# Side-chain preferences of a minibinder against a response regulator receiver domain

An exposed helix that carries nonpolar side chains beside acidic ones poses a mixed chemical problem: a binder must cover the hydrocarbon without stranding polar groups away from water. The site considered here is such a surface, on a response regulator receiver domain-containing protein from Alphaproteobacteria.

Target sequence: MTYRHIKGATVLVAEDNMLVALNIALALEDREARVLGPCARVSEALQMIEGANIAGAILDVDLIDGPVTPLAQALIAKGLPIVFCTGVGLPAELKALIPNAEVFLKPTEPERLIDKLNQMISSRMQASS

Starting design, a 63-residue helical minibinder: SPYSEKFQHRIYSFLMRKLREKYPGDIEGFLEGAEEVKEEMLDLGLDEEIIDEELEENYKKYL

Predicted starting complex, target first:
């Protein structure tokens, strides 16, 4: 079943800063979403998405075990929307992979990330209906 | 602690729930994970008393 909005959806959160990750997770739960993670490692996130039906993801660009690029690639292959939240901007390899990436510079209120992700989820549904 | 008690309880409640989901029926795994979480949260400046309250509440769910 394809999600129509963030309420009732499962969203991956991948972020290596614990408080940033928890603020995003709590804000997602305030919107009645379920949180996959939060994860601080690409390897862990890759395993978690294999067993889950998720609506999209909120990602940093670097995690404890390296660049988020392999995770972003896996999510793109699944047709899932991604919102990036980063302190340093989007590196060139991610810009090439996702030319129109949605990127927010830290600090950013979690609600802005979630609103953008919800918009992206809803836009996919409009195109498919 | 620079964080409100309500915020700290929300964080620990969330983390303890995630640990219980990771270790269903496995109190030893839960307690080992909870010790690691406690160390991380103390390093971030959260109150030990609130940590211990939330840990006790979640430990009881295994009993």
């Amino acid at each position: 079943m394809t999600y129509r909005h963030i309420k009732g959806a499962t969203v991956l959160v991948a972020e290596d800063n614990m408080l940033v990750a928890l603020n995003i997770a709590l804000a997602l739960e305030d919107r009645e979403a379920r949180v996959l993670g939060p994860c601080a490692r690409v390897s862990e996130a890759l395993q978690m998405i294999e067993g889950a039906n998720i609506a999209g993801a909120i990602l940093d660009v670097d995690l404890i075990d390296g660049p988020v690029t392999p995770l972003a690639q896996a999510l793109i292959a699944k047709g899932l929307p991604i919102v990036f939240c980063t302190g340093v901007g989007l590196p060139a390899e991610l810009k090439a992979l996702i030319p129109n990436a949605e990127v927010f510079l830290k600090p950013t209120e979690p609600e802005r990330l979630i609103d953008k992700l919800n918009q992206m989820i809803s836009s996919r549904m409009q195109a498919s209906s | 602690s620079p964080y409100s008690e309500k915020f700290q309880h929300r964080i620990y409640s969330f983390l303890m729930r995630k640990l219980r989901e990771k270790y269903p029926g496995d109190i030893e795994g839960f307690l080992e994970g909870a010790e690691e979480v406690k160390e991380e949260m103390l390093d971030l400046g959260l109150d030990e008393e609130i940590i211990d309250e939330e840990l006790e509440e979640n430990y009881k769910k295994y009993l």

All structures and outcomes are computed rather than measured, with each effect resting on a prediction model's score for the interface. Every design is made from, and compared with, the working design, meaning the best so far. Mutations always refer to the binder, and target residues are labeled as such.

## The contact face of helix 1

Design 1 combines p.Arg10Tyr and p.Phe14Ile in helix 1. Binder Arg10 forms a salt bridge with target Asp30, lies against target Leu26 and hydrogen-bonds to its backbone. Binder Phe14 rests among target Leu22, Ala25, Leu26, Glu29, Val35 and Pro38. The pair is strongly disfavored by the calculation. No reliable binding geometry emerges, and the loss cannot be assigned to either mutation.

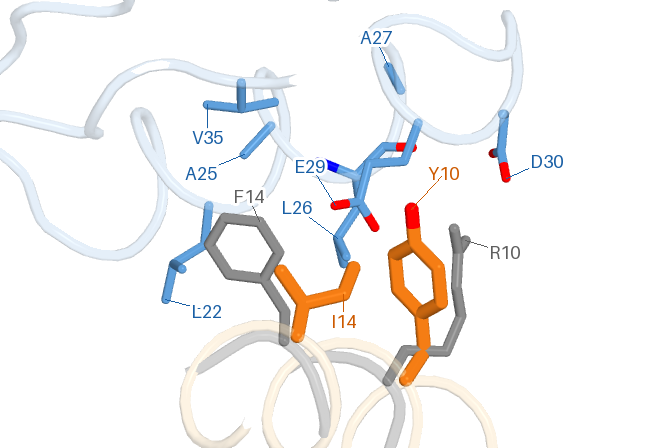
Mutations p.Arg10Tyr and p.Phe14Ile are overlaid on the earlier pose, with old side chains gray, new ones orange and target residues, including Leu22, Leu26 and Asp30, blue. The close-ups each come from a single predicted structure, whose polar contacts are dashed; some don't hold up in repeat predictions, and the text doesn't count them.

Design 2 carries p.Ile11Ala, at a helix 1 position that contacts target Leu22. The change is predicted to boost binding, and this becomes the working design. Alanine still reaches the same leucine, which suggests that a methyl group suffices and that branched isoleucine crowds the two helices.

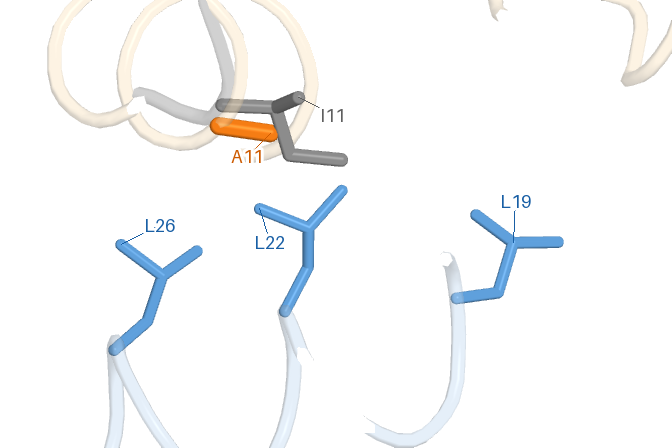
The p.Ile11Ala site is shown with target Leu19, Leu22 and Leu26.

## Helix 3 and the surroundings of target Asp30

In design 3, p.Leu55Ile alters a helix 3 residue with no persistent target contact. The result is about level by the score, and the mutation is not kept. Isoleucine also stays off the target, and binder Leu44 loses its contact with target Met18 at no evident cost.

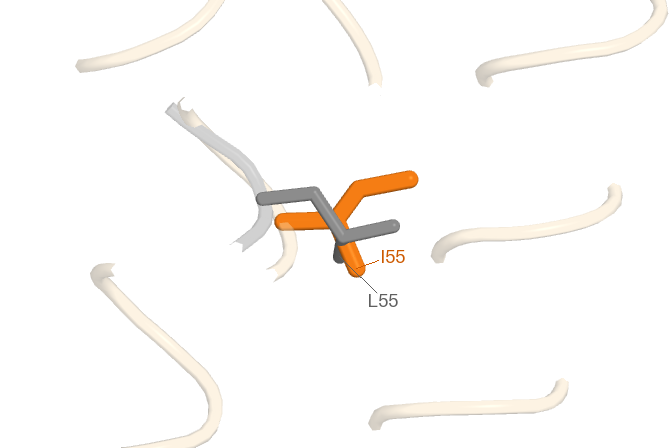
The p.Leu55Ile site has no target residue near enough to be drawn.

Design 4 pairs p.Arg10Tyr, replacing the partner of target Asp30, with p.Glu40Asp, shortening a helix 2 residue that only grazes target Met18. Together they are expected to reduce affinity greatly. The binder cannot be placed with confidence. Loss of the arginine is the likelier cause, given its more extensive contacts, but is not isolated here.

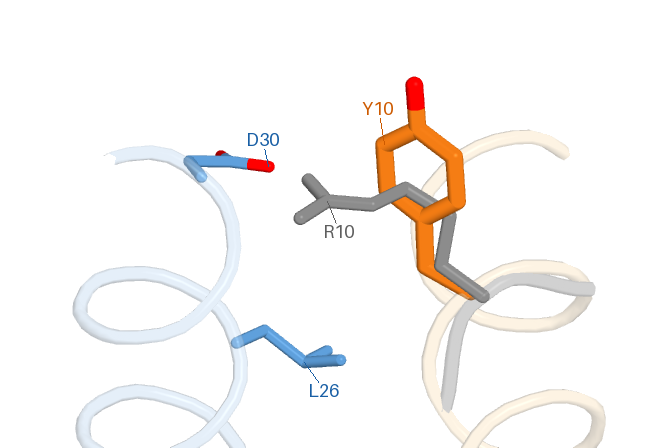
Mutation p.Arg10Tyr appears beside target Leu26 and Asp30.

Design 5 introduces p.Arg10Lys opposite target Leu26 and Asp30, along with the reversion p.Ala11Ile opposite target Leu22. It is far inferior by the score. Lysine keeps the salt bridge and packing but lacks the backbone hydrogen bond, while isoleucine still meets target Leu22. Binder Phe7 and Phe14 lose touch with target Leu19 and Val35, respectively. Both the missing guanidinium group and the restored bulk may contribute.

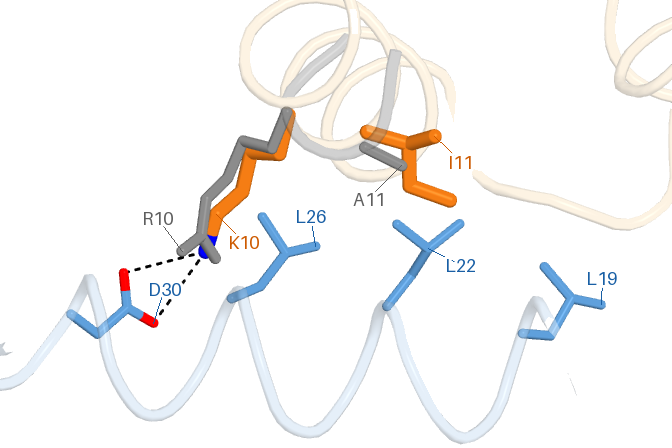
Mutations p.Arg10Lys and p.Ala11Ile are drawn with target Leu19, Leu22, Leu26 and Asp30.

## The loop after helix 2 and the flanks of the site

Design 6 makes p.Tyr12Leu in helix 1 and p.Leu46Phe in the loop after helix 2. Neither original residue engages the target consistently. The calculation strongly favors the pair, and both join Ala11 in the working design. Binder Phe46 brushes target Leu19, binder Leu12 makes no lasting contact, and binder Met41 leaves target Met18. These modest changes do not explain so large a gain or show which mutation supplies it.

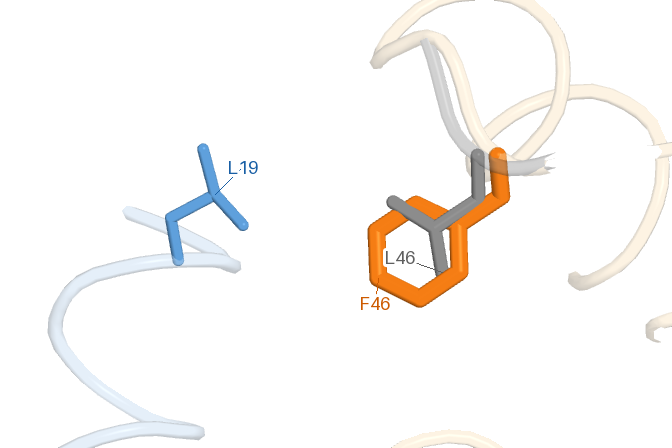
Mutation p.Leu46Phe is shown next to target Leu19.

Design 7 tests p.Lys18Tyr in helix 1, where the lysine hydrogen-bonds to the backbone of target Val35 and Gly37. The mutation is predicted to diminish binding. Tyrosine gives up those bonds for one to target Glu44. A flexible chain ending in an amino group probably reaches backbone carbonyls more readily than a rigid ring can.

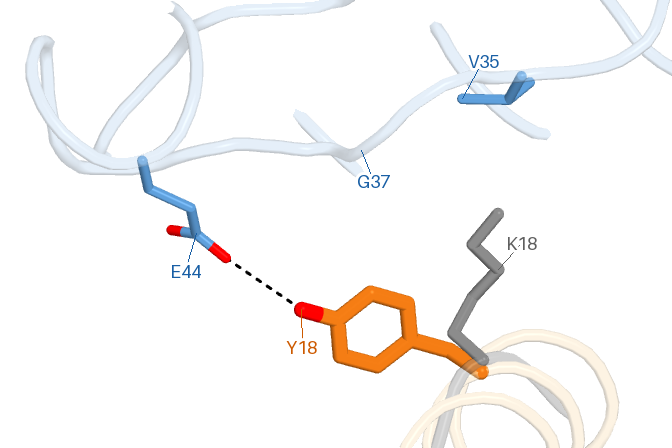
The view of p.Lys18Tyr includes target Val35, Gly37 and Glu44.

In design 8, p.Arg10Phe replaces the arginine bonded to target Leu26 and Asp30, and p.Phe46Ala removes the ring near target Leu19. Affinity is expected to fall sharply. The binder shifts: its Phe10 lies on target Leu22, Ala25, Leu26 and Glu29, its Phe14 loses the latter three, and its Ala46 has no stable contact. Binder Lys6 now pairs with target Asp30, while binder Phe7 and Met41 gain target Leu22 and Leu19, respectively. The new ring appears to compete with binder Phe14 for one surface, so the added contacts may simply reflect a poorer pose.

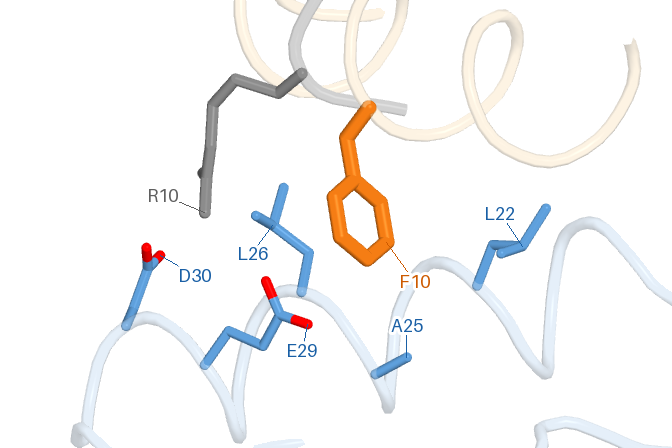
Mutation p.Arg10Phe is displayed with target Leu22, Ala25, Leu26, Glu29 and Asp30.

Design 9 has the single mutation p.Phe46Tyr, adding a hydroxyl to the loop ring that skims target Leu19. By the score it is markedly inferior. Tyrosine makes only glancing contact with target Leu19 and Leu22, which leaves the penalty unexplained. One possibility is that the hydroxyl enters nonpolar surroundings without a hydrogen-bond partner.

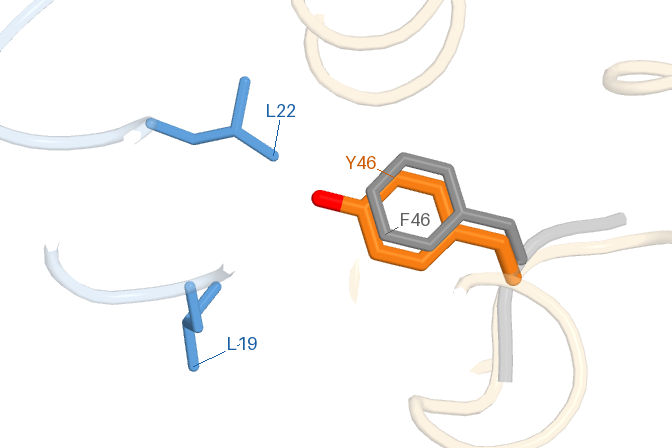
Target Leu19 and Leu22 accompany p.Phe46Tyr in this view.

## The central patch and its acidic rim

Design 10 combines p.Ala11Val, facing target Leu22, with p.Phe14Glu, replacing the ring that spans from the target helix to target Val35 and Pro38. The combination is heavily disfavored by the calculation and yields no dependable pose. A carboxylate would plausibly be costly on this largely nonpolar patch beside target Glu29, and valine may restore crowding at binder position 11.

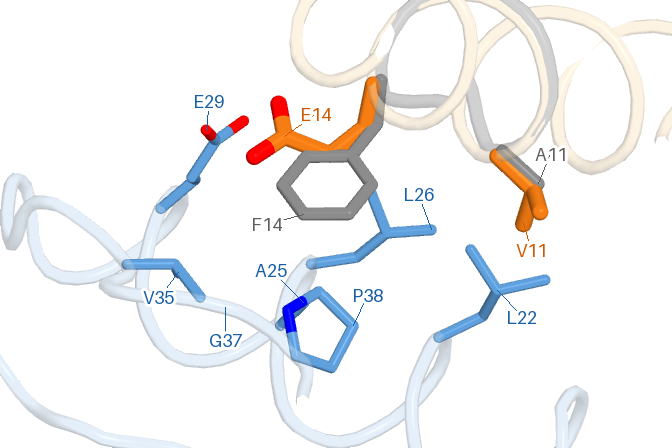
Mutations p.Ala11Val and p.Phe14Glu are superimposed on the earlier pose, near target Leu22, Leu26, Glu29 and Val35.

Design 11 changes two helix 1 arginines, through p.Arg10Tyr and p.Arg17Lys. They form salt bridges with target Asp30 and Glu29, respectively. Binding is predicted to diminish greatly. Binder Lys17 preserves its bridge, and binder Tyr10 packs against target Leu26 and Asp30, hydrogen-bonding to the aspartate and to the leucine backbone. Neutral hydrogen bonds may be a poor substitute for an ion pair, although a cost from the lysine cannot be excluded.

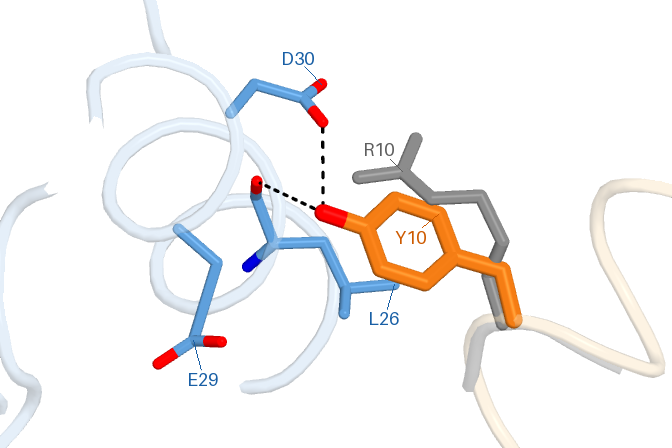
Mutation p.Arg10Tyr is seen with target Leu26, Glu29 and Asp30.

Design 12 applies p.Phe14Met alone to the ring covering the central patch. This is expected to reduce affinity substantially. Methionine retains target Ala25, Leu26 and Glu29 but loses target Leu22, Val35 and Pro38. Nonpolar character thus seems insufficient, and the breadth of the ring is probably what lets one residue bridge the target's helix, strand and loop.

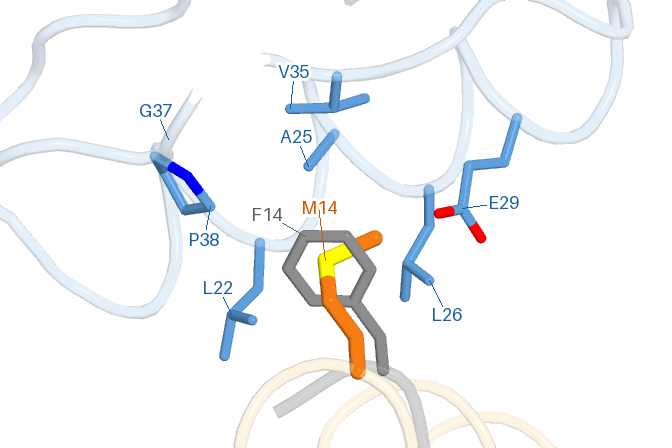
The p.Phe14Met site is drawn among target residues including Leu22, Ala25, Leu26, Glu29, Val35 and Pro38.

## The surfaces around target Met18 and Gly37

Design 13 joins p.Leu15Tyr and p.Lys18Gln in helix 1. The leucine sits against target Met18 and Leu22, and the lysine bonds to the backbone of target Val35 and Gly37. The calculation disfavors this design by a wide margin. Yet glutamine keeps those bonds, and tyrosine keeps the leucine's contacts while adding target Pro38 and a hydrogen bond to the target Met18 backbone. Binder Phe7 trades target Leu26 for Leu22, and binder Met41 regains target Met18. The contacts offer no clear cause, though added bulk or lost charge could matter.

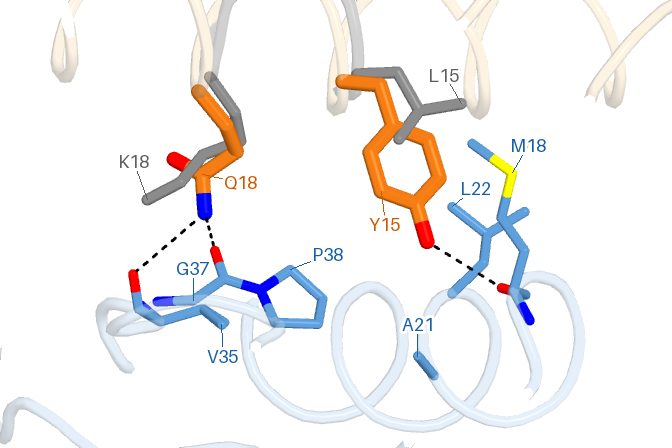
Mutations p.Leu15Tyr and p.Lys18Gln appear with target Met18, Ala21, Leu22, Val35, Gly37 and Pro38.

In design 14, p.Lys18Tyr replaces the same backbone-binding lysine, and p.Leu44Val shortens a helix 2 residue lying on target Met18 and Leu19. The outcome is far inferior by the score. Tyrosine only skirts target Gly37 and Glu44, and valine keeps just target Leu19. Since the drop exceeds that of design 7, the shorter reach of valine probably adds its own cost.

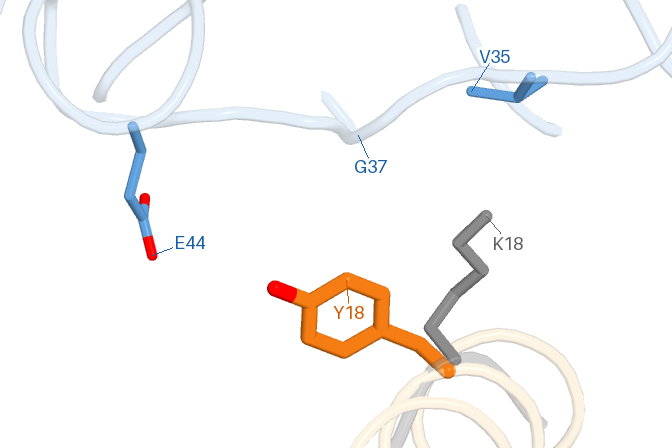
Mutation p.Lys18Tyr is pictured near target Val35, Gly37 and Glu44.

## The periphery of the interface

Design 15 brings together p.Phe7Tyr, at a helix 1 ring touching target Asn23 and Leu26, and p.Glu40Arg, at the fringe of target Met18. Predicted binding is essentially unchanged, and neither mutation is retained. Tyrosine hydrogen-bonds to target Asn23 and stays on target Leu26, while arginine settles against target Met18. The new hydrogen bond may only repay the cost of displacing water.

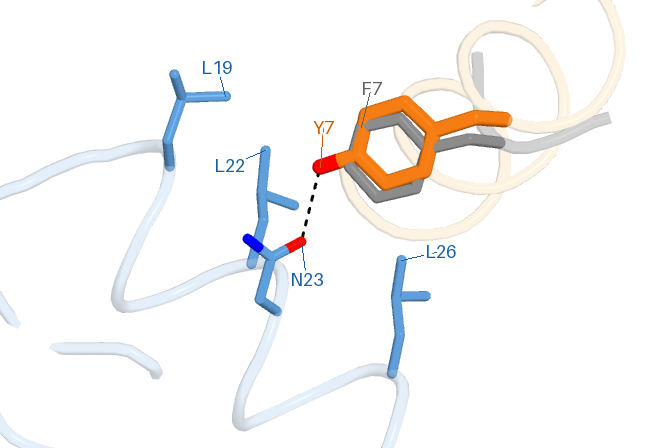
The p.Phe7Tyr site is shown with target Leu19, Leu22, Asn23 and Leu26.

Design 16 carries p.Phe14Asp at the central patch and p.Lys18Asn opposite the backbone of target Val35 and Gly37. A large reduction in affinity is expected. No trustworthy pose is obtained. Aspartate presumably brings an unwelcome charge near target Glu29 while covering little surface, and asparagine may be too short to replace lysine.

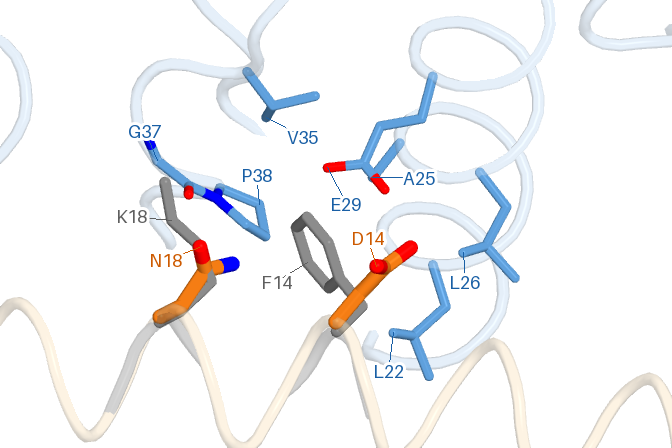
Mutations p.Phe14Asp and p.Lys18Asn are laid over the earlier pose, with target residues including Leu22, Glu29, Val35 and Gly37.

Design 17 combines p.Ser13Asp in helix 1 with p.Leu55Ile in helix 3, two positions without sustained target contact. It is superior by the score and becomes the working design. Neither new residue engages the target steadily, so contacts do not account for the gain. The neutral result of p.Leu55Ile in design 3 points toward the aspartate, but that comparison uses an earlier background.

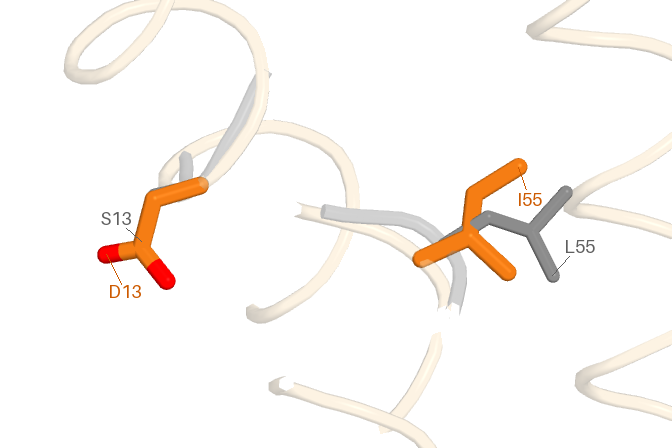
Mutations p.Ser13Asp and p.Leu55Ile are shown with no target residue close enough to draw.

## The assembled interface

Design 17 is the best overall, carrying p.Ile11Ala, p.Tyr12Leu, p.Ser13Asp, p.Leu46Phe and p.Leu55Ile. The calculation strongly favors it over the starting design, and its interface is predicted with confidence.

Final sequence: SPYSEKFQHRALDFLMRKLREKYPGDIEGFLEGAEEVKEEMLDLGFDEEIIDEEIEENYKKYL

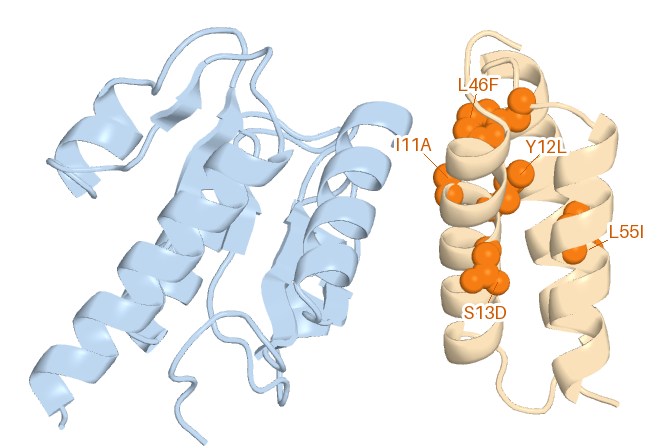
The whole final complex shows the target in pale blue, the binder in pale orange and side chains that differ from the start as orange spheres.

The predictions favor a binder helix with a nonpolar center and basic flanks. At the center, binder Phe14 supplies a broad aromatic ring, Ala11 a small side chain against target Leu22, and Leu15 aliphatic cover for target Met18 and Leu22. On the flanks, binder Arg10 and Arg17 pair with target Asp30 and Glu29, and binder Lys18 donates hydrogen bonds to the backbone of target Val35 and Gly37. Support for binder Arg10, Leu15 and Arg17 comes only from paired mutations, although every design lacking Arg10 fares much worse.

Around target Leu19, the favored arrangement uses binder Tyr3, Leu44 and Phe46, while binder position 7 appears to accept either phenylalanine or tyrosine. The predictions argue against smaller or acidic residues at binder position 14, branched bulk at 11, replacement of arginine at 10, valine at 44, and tyrosine at 18 or 46.